The target was the HTH-type transcriptional repressor YtrA from Spirochaetota.

Target sequence: MQFNTLSPIYLQIAQYMHDLILNRVWNDGERIPSVRDMAMELEVNPNTVIRTYALLQDEGTLENQRGIGYFTAKDARSLVLKQRRERFFKKEVPALLSTMETLGLTMEDLQKYAEHSRQEGDDHEDKSQEE

Starting binder, 73 residues: MKVEDLSEQERAFLILIYLGGSLTEEQRAEAERLVAEYEREHGKLKNPARLFDNLSDEELDELYEEIEREYLQ

Computed backbone of the complex, before any changes:
Amino acid sequence: MQFNTLSPIYLQIAQYMHDLILNRVWNDGERIPSVRDMAMELEVNPNTVIRTYALLQDEGTLENQRGIGYFTAKDARSLVLKQRRERFFKKEVPALLSTMETLGLTMEDLQKYAEHSRQEGDDHEDKSQEE
Amino acid sequence: MKVEDLSEQERAFLILIYLGGSLTEEQRAEAERLVAEYEREHGKLKNPARLFDNLSDEELDELYEEIEREYLQ
Repeated sequence: MQFNTLSPIYLQIAQYMHDLILNRVWNDGERIPSVRDMAMELEVNPNTVIRTYALLQDEGTLENQRGIGYFTAKDARSLVLKQRRERFFKKEVPALLSTMETLGLTMEDLQKYAEHSRQEGDDHEDKSQEE
Repeated sequence: MKVEDLSEQERAFLILIYLGGSLTEEQRAEAERLVAEYEREHGKLKNPARLFDNLSDEELDELYEEIEREYLQ
């Protein structure tokens, strides 16, 4: 994993862990690496990992079983999805609407774009989807 | 907060957090005894990792090295 200089490393690790949960690399209720092992894997200071794990535990996405390890919560994925959706509507949508106003764009313009993008997706038929 | 300011009980929380399942059953039982003692005095902690928020990276590095020296061979 490579880190950028635009945000604190512990927040980048939190995003990474959220992505692992969302993509089902880590399933709900699953044991995750110890602070020591995660720090070794990511090549970061263990204090950075502790801060990240504490953040996710405060969110309710991680749970700690003392002497055994950290686990994703039983509802971890749904919690992360809810957080992403709330952030989307609270931050990203208002920013988008503000930009649309500046550019003179309407919801109809977005609908036309979304229809165009769906047509391009249909033209690139996805045959890699397997169960 | 300095490393010297951590009680034996508070340090036991860090041992459990840092090493997790790498502890032997005997080591885990001793650390659990210390954290139970802390919780009898102060109440159950929902997020024990927050105990260490005020320690510097250097102070925590010293603790990790000490913990590894004491608990890992």

None of these binders was made or assayed; all structures and binding outcomes are computed predictions.

Round 1 introduced R50M into the binder's third helix, where the arginine had rested against target A54 and formed a salt bridge with target D58. Against the target, R50M made for an essentially unchanged binder in the prediction. The methionine found no lasting contact, and binder K46 and N47 each lost a hydrogen bond. A new one from binder E32 to the backbone of target G67 may have compensated. The starting design remained the incumbent.

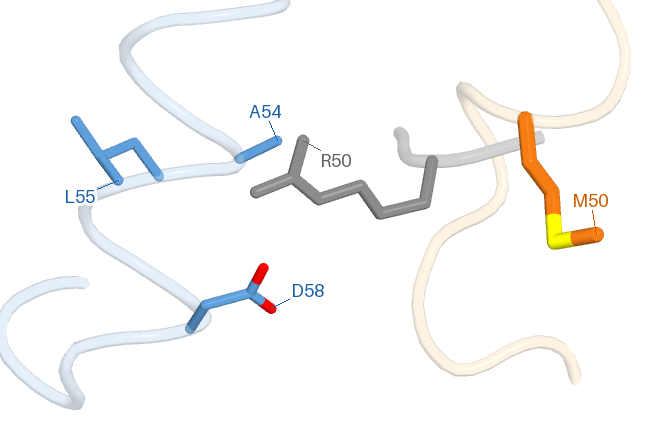
R50M near target A54, L55 and D58, with the old side chain in gray, the new one in orange and target residues in blue. Dashes in these pictures mark polar contacts in a single prediction; the text counts only contacts that most of the models share.

Round 2 tried A49E/E68R. Binder A49 had sat against target A54, and E68, in the fourth helix, had formed a salt bridge with target R36. With the pair introduced, predicted affinity fell. The variant could not be placed reliably on the target. An arginine facing R36 would turn attraction into repulsion, and a glutamate might crowd the alanine's space, but the two effects were not separated. Both mutations were dropped.

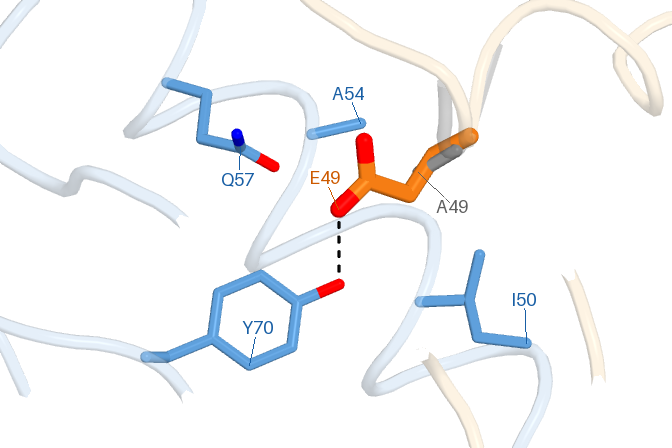
A49E beside target I50, A54, Q57 and Y70.

Round 3 tried G21D/E68D. G21, in a binder loop, had only grazed target R31 and I68, while E68 paired with target R36. With these included, the binder was expected to outbind the incumbent by a wide margin. D21 formed a new salt bridge with R31, the shorter D68 kept the bridge to R36, and binder A49 gained contact with target I50. Giving both arginines an acidic partner was a plausible reason, though neither mutation was tested alone. This variant became the incumbent.

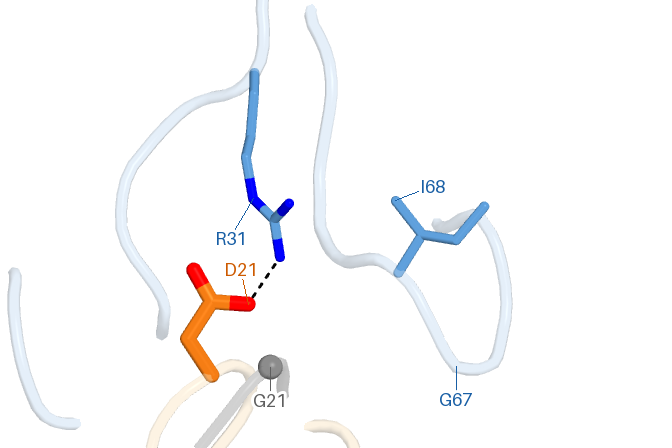
G21D with target R31, G67 and I68.

Round 4 tested L14F/A36E. L14, in the binder's first helix, had just brushed target I50; A36, in the second, had no persistent contact. In predicted binding, the advantage went to the incumbent. F14 settled against I50 and E36 formed a salt bridge with target R66, but binder I17 lost its packing with target V35 and I50, and binder A49 also left I50. The lost nonpolar contact may have outweighed the additions. The pair was discarded.

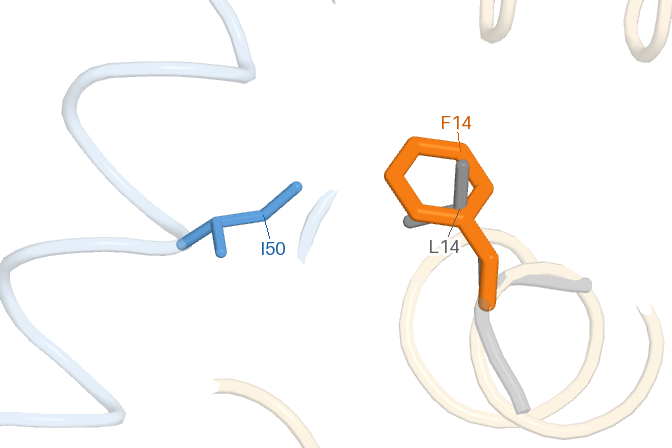
L14F next to target I50.

Round 5 combined L14F with E32I. The leucine had lain at the edge of target I50, and binder E32, in the second helix, against target G67. The pair yielded a binder predicted to grip the target about as firmly as the incumbent. F14 again met I50, I32 kept the contact with G67, and the backbone of binder L45 gained a hydrogen bond to target R66. Binder I17 lost target V35 and binder A49 lost I50, so gains and losses may have cancelled. The incumbent stayed.

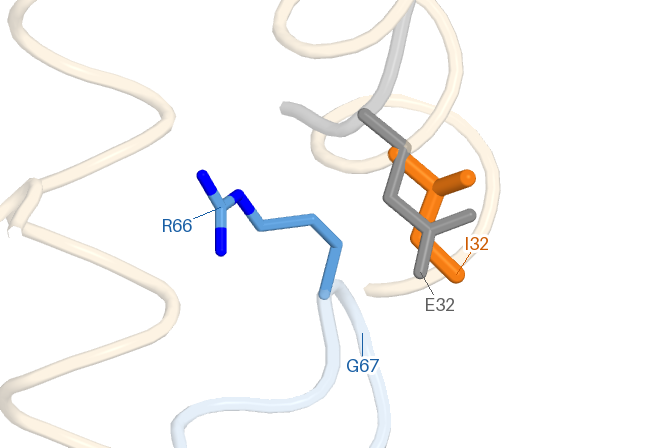
E32I alongside target R66 and G67.

Round 6 made N47S/D53L in the binder's loops. Binder N47 had hydrogen-bonded to target D58 and the backbone of target A54, while lying against A54 and Q57. D53 had no regular partner on the target. These mutations made for a much worse predicted binder, with no dependable bound arrangement. Serine was perhaps too short to reproduce the bonds of the asparagine's amide, although D53L could also have disturbed its own loop. Neither was kept.

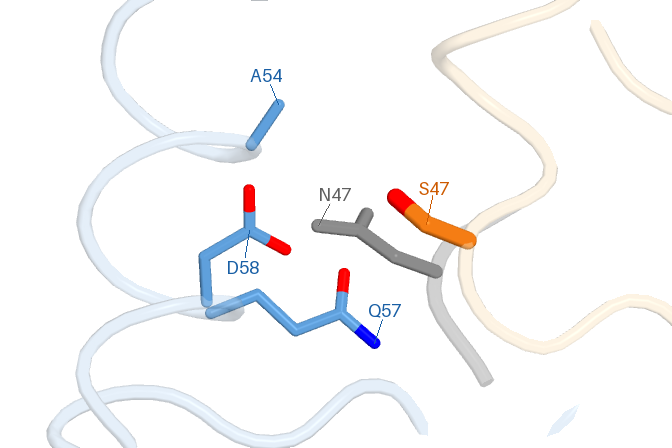
N47S with target A54, Q57 and D58.

Round 7 tested Y64I in the binder's fourth helix. The tyrosine had leaned on target P46 and N47 and hydrogen-bonded to the latter. With Y64I introduced, computed affinity rose. Isoleucine touched both residues without the hydrogen bond. Binder D61 now bonded to target N47, binder L60 reached target I50, and binder Y18 met target V35, though binder I17 and A49 lost I50 and binder N47 lost its packing with target A54. A compact nonpolar side chain may have let the helix seat better than the bulky ring allowed. Y64I was carried forward.

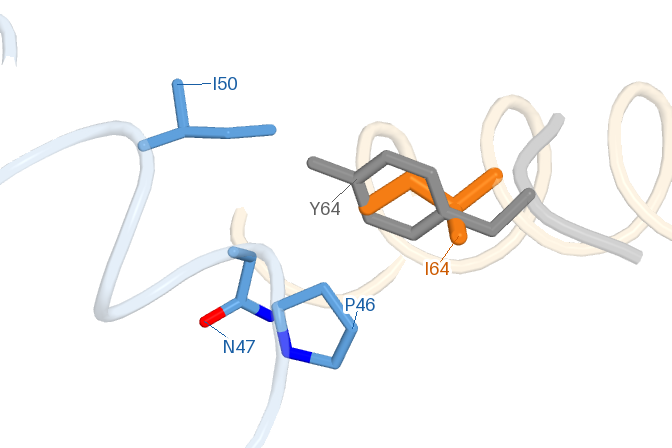
Y64I by target P46, N47 and I50.

Round 8 tried L14F/E32A. Binder L14 had still been only marginally in touch with target I50, and E32 had rested on target G67. With both included, the binder was predicted to outbind the incumbent. F14 lay against I50, which binder L60 no longer reached, and A32 made no sustained contact. Binder L16 met G67, and binder I17 formed a backbone-to-backbone hydrogen bond with target V35, although binder R28 came near the like-charged target R31. Trimming position 32 may have let the first helix approach more closely. Because L14F had fared differently with other partners on an earlier incumbent, it could not be credited alone. Both mutations entered the incumbent.

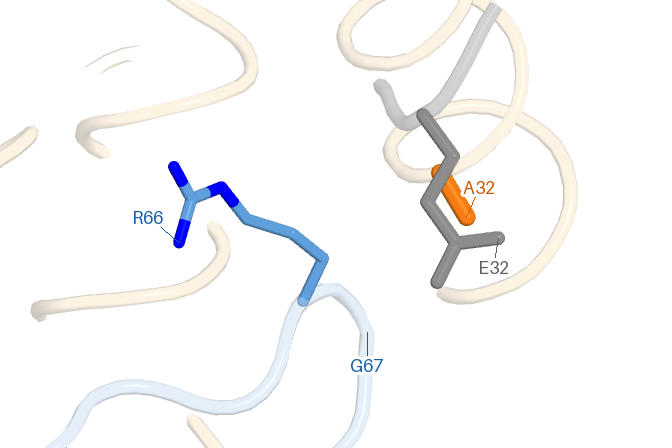
E32A near target R66 and G67.

Round 9 made I17L/K46G. Binder I17 had touched target Y70 and bonded to target V35 through the backbone; binder K46, in a loop, had used its backbone to bond to target Q57. Predicted binding favored the incumbent over this variant. Both hydrogen bonds survived, and L17 added packing with target V35 and I50. However, binder L45 and P48 lost target R66, and binder D57 lost target N47. Glycine may have loosened the loop, or leucine may have shifted the fit. The pair was set aside.

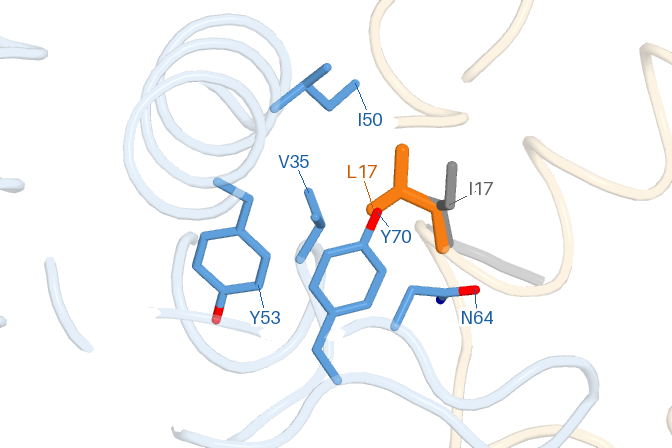
I17L among target V35, I50, Y53, N64 and Y70.

Round 10 tested L60T in the binder's fourth helix, where leucine had pressed against target N47. It yielded a binder expected to grip less firmly than the incumbent. Threonine kept the contact and added a hydrogen bond to that asparagine, as did the backbone of binder L55. Farther away, binder I17 and R28 lost their hydrogen bonds to the backbones of target V35 and I68. The smaller polar residue may have improved local bonding at the expense of the overall fit. L60 was retained.

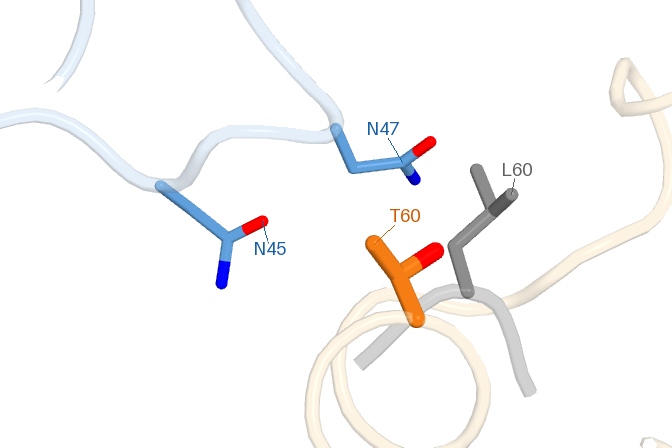
L60T facing target N45 and N47.

Round 11 tried R50L, replacing the binder arginine that lay against target A54 and paired with target D58. Against the target, R50L made for a worse binder in the model. Leucine scarcely reached either residue, and binder D57 lost contact with target N47. Losing the salt bridge was not a full explanation, since R50M had removed it from the starting design with little effect. The branched shape or the changed background may have mattered. R50 stayed.

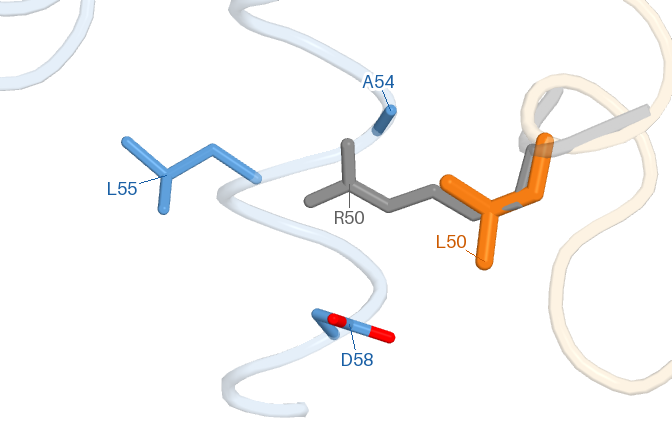
R50L near target A54, L55 and D58.

Round 12 introduced D21S/K46P. Binder D21 had formed the salt bridge with target R31, and the backbone of binder K46 had bonded to target Q57. With these changes, predicted affinity fell sharply, and no credible complex emerged. Serine lacks the charge to pair with R31, while proline restricts the backbone and has no amide hydrogen to donate. Either could have been responsible, and both were rejected.

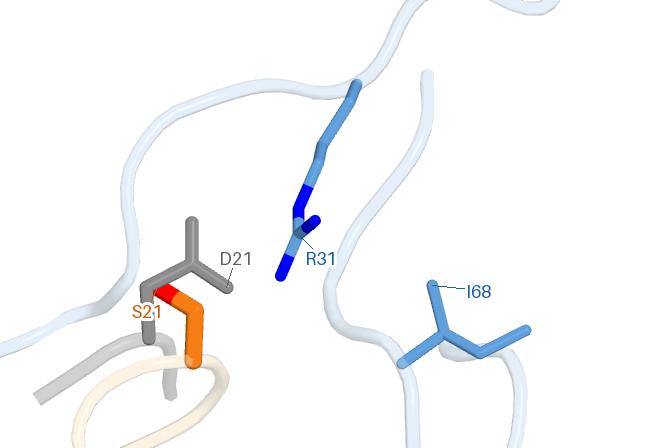
D21S with target R31 and I68.

Round 13 tested K46N, at the binder loop position whose backbone had bonded to target Q57. With K46N included, the binder was expected to track the incumbent closely. The bond persisted, and the backbone of binder L55 gained one to target R51. This suggested that the main chain mattered more here than the lysine's charge. The incumbent kept K46.

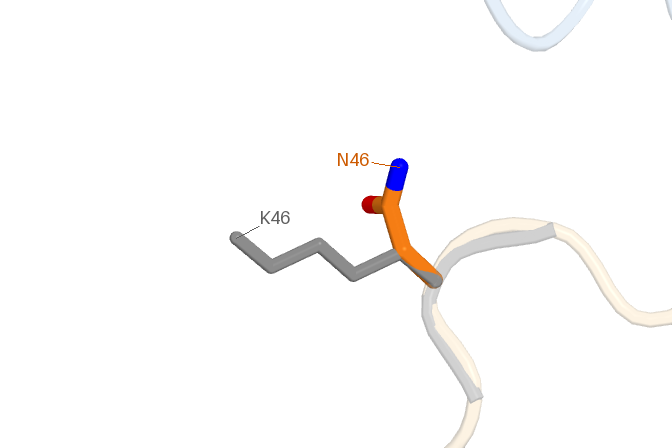
K46N, with no target residue near enough to be drawn.

Round 14 tried R50K/I64Y. Binder R50 had engaged target A54 and D58, and binder I64 had sat against target P46 and N47. In computed binding, the incumbent held a large advantage. K50 preserved the salt bridge with D58 but left A54, as did binder A49. Y64 touched target P46, N47 and I50 and hydrogen-bonded to that asparagine. These contacts did not explain so large a drop. The direction agreed with round 7's preference for isoleucine, but R50K may have contributed. Neither was adopted.

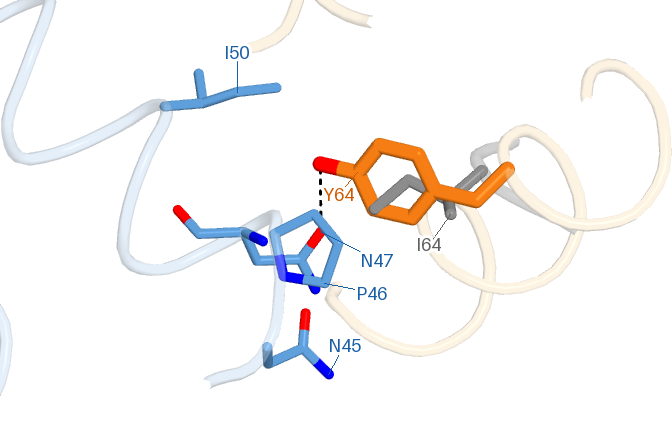
I64Y among target N45, P46, N47 and I50.

Round 15 made L45R/L60K. The backbone of binder L45 had bonded to target R66, and binder L60 had rested on target N47. The pair yielded a binder predicted to grip far less firmly than the incumbent, and its position on the target was uncertain. Both mutations put positive charge near target arginines, R66 and R51, so repulsion was a possible cause, as was the loss of leucine packing. Both leucines were kept.

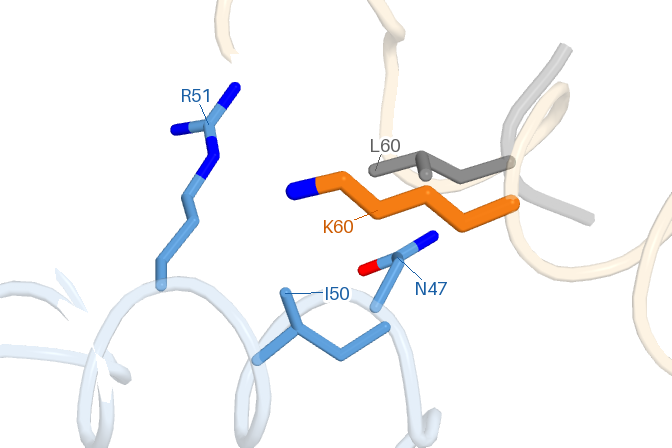
L60K near target N47, I50 and R51, with the variant laid onto the earlier design's pose.

Round 16 tested Y18F/L19K in the binder's first helix. Y18 had nestled against target V35, R36 and P46, with a backbone-to-backbone hydrogen bond to R36; L19 had skimmed target S34 and R36. The pair made for a far worse predicted binder. F18 kept the bond and most of the packing but lost V35, and K19 placed a positive charge close to R36. Binder I17 and R28 lost their bonds to target V35 and I68, and binder I64 left target N47. Repulsion from the lysine was a plausible cause, though the missing tyrosine hydroxyl could not be excluded. The incumbent was unchanged.

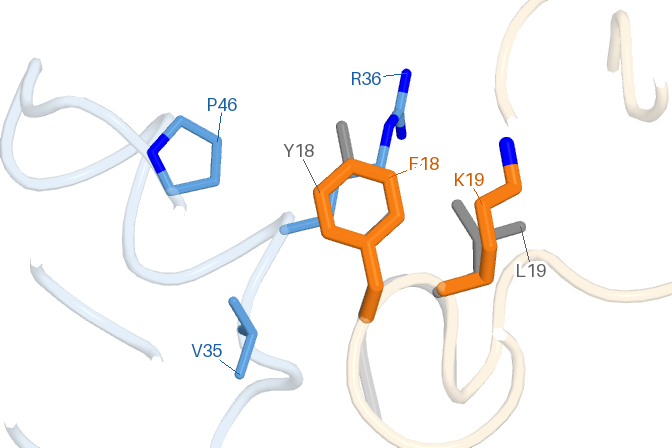
Y18F/L19K beside target V35, R36 and P46.

The best design overall was the round 8 variant, carrying L14F/G21D/E32A/Y64I/E68D. It was predicted to bind far better than the start, with a confidently modelled interface.

Final binder: MKVEDLSEQERAFFILIYLGDSLTEEQRAEAARLVAEYEREHGKLKNPARLFDNLSDEELDELIEEIDREYLQ

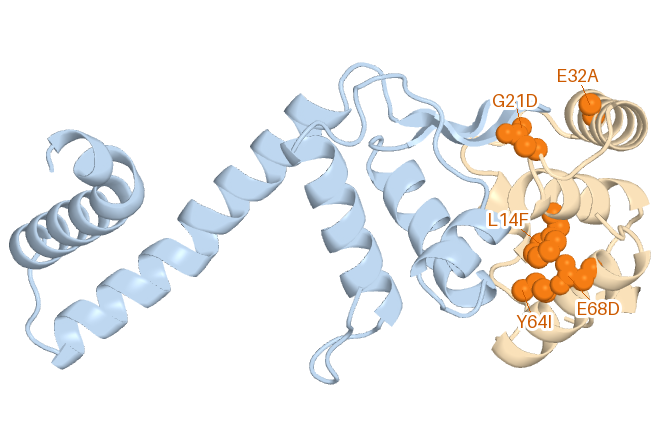
The whole final complex, with the target in pale blue, the binder in pale orange and the side chains that differ from the start as orange spheres.

The predictions favored a binder that met the target's arginines with acids: D21 for target R31, D68 for target R36 and the untested E39 for target R66. They favored a first helix with large nonpolar or aromatic side chains, F14 at target I50, I17 at target Y70 and Y18 at target V35, R36 and P46, with the backbone of positions 17 and 18 bonded to that of the target. A small alanine at binder position 32 accompanied F14 in its best result. Around target P46 and N47, the preference was for aliphatic L60 and I64, with binder D61 supplying hydrogen bonds. At target A54, Q57 and D58, the best design kept the amide of binder N47, the small A49 and the long, basic R50.

The predictions argued against new positive charge at binder positions 19, 45, 60 and 68, glycine or proline at 46, and serine at 21 or 47, although each was seen only alongside another mutation. Threonine at 60 and leucine at 50 were disfavored on their own. Extra salt bridges or hydrogen bonds did not ensure better predicted binding when contacts elsewhere were lost.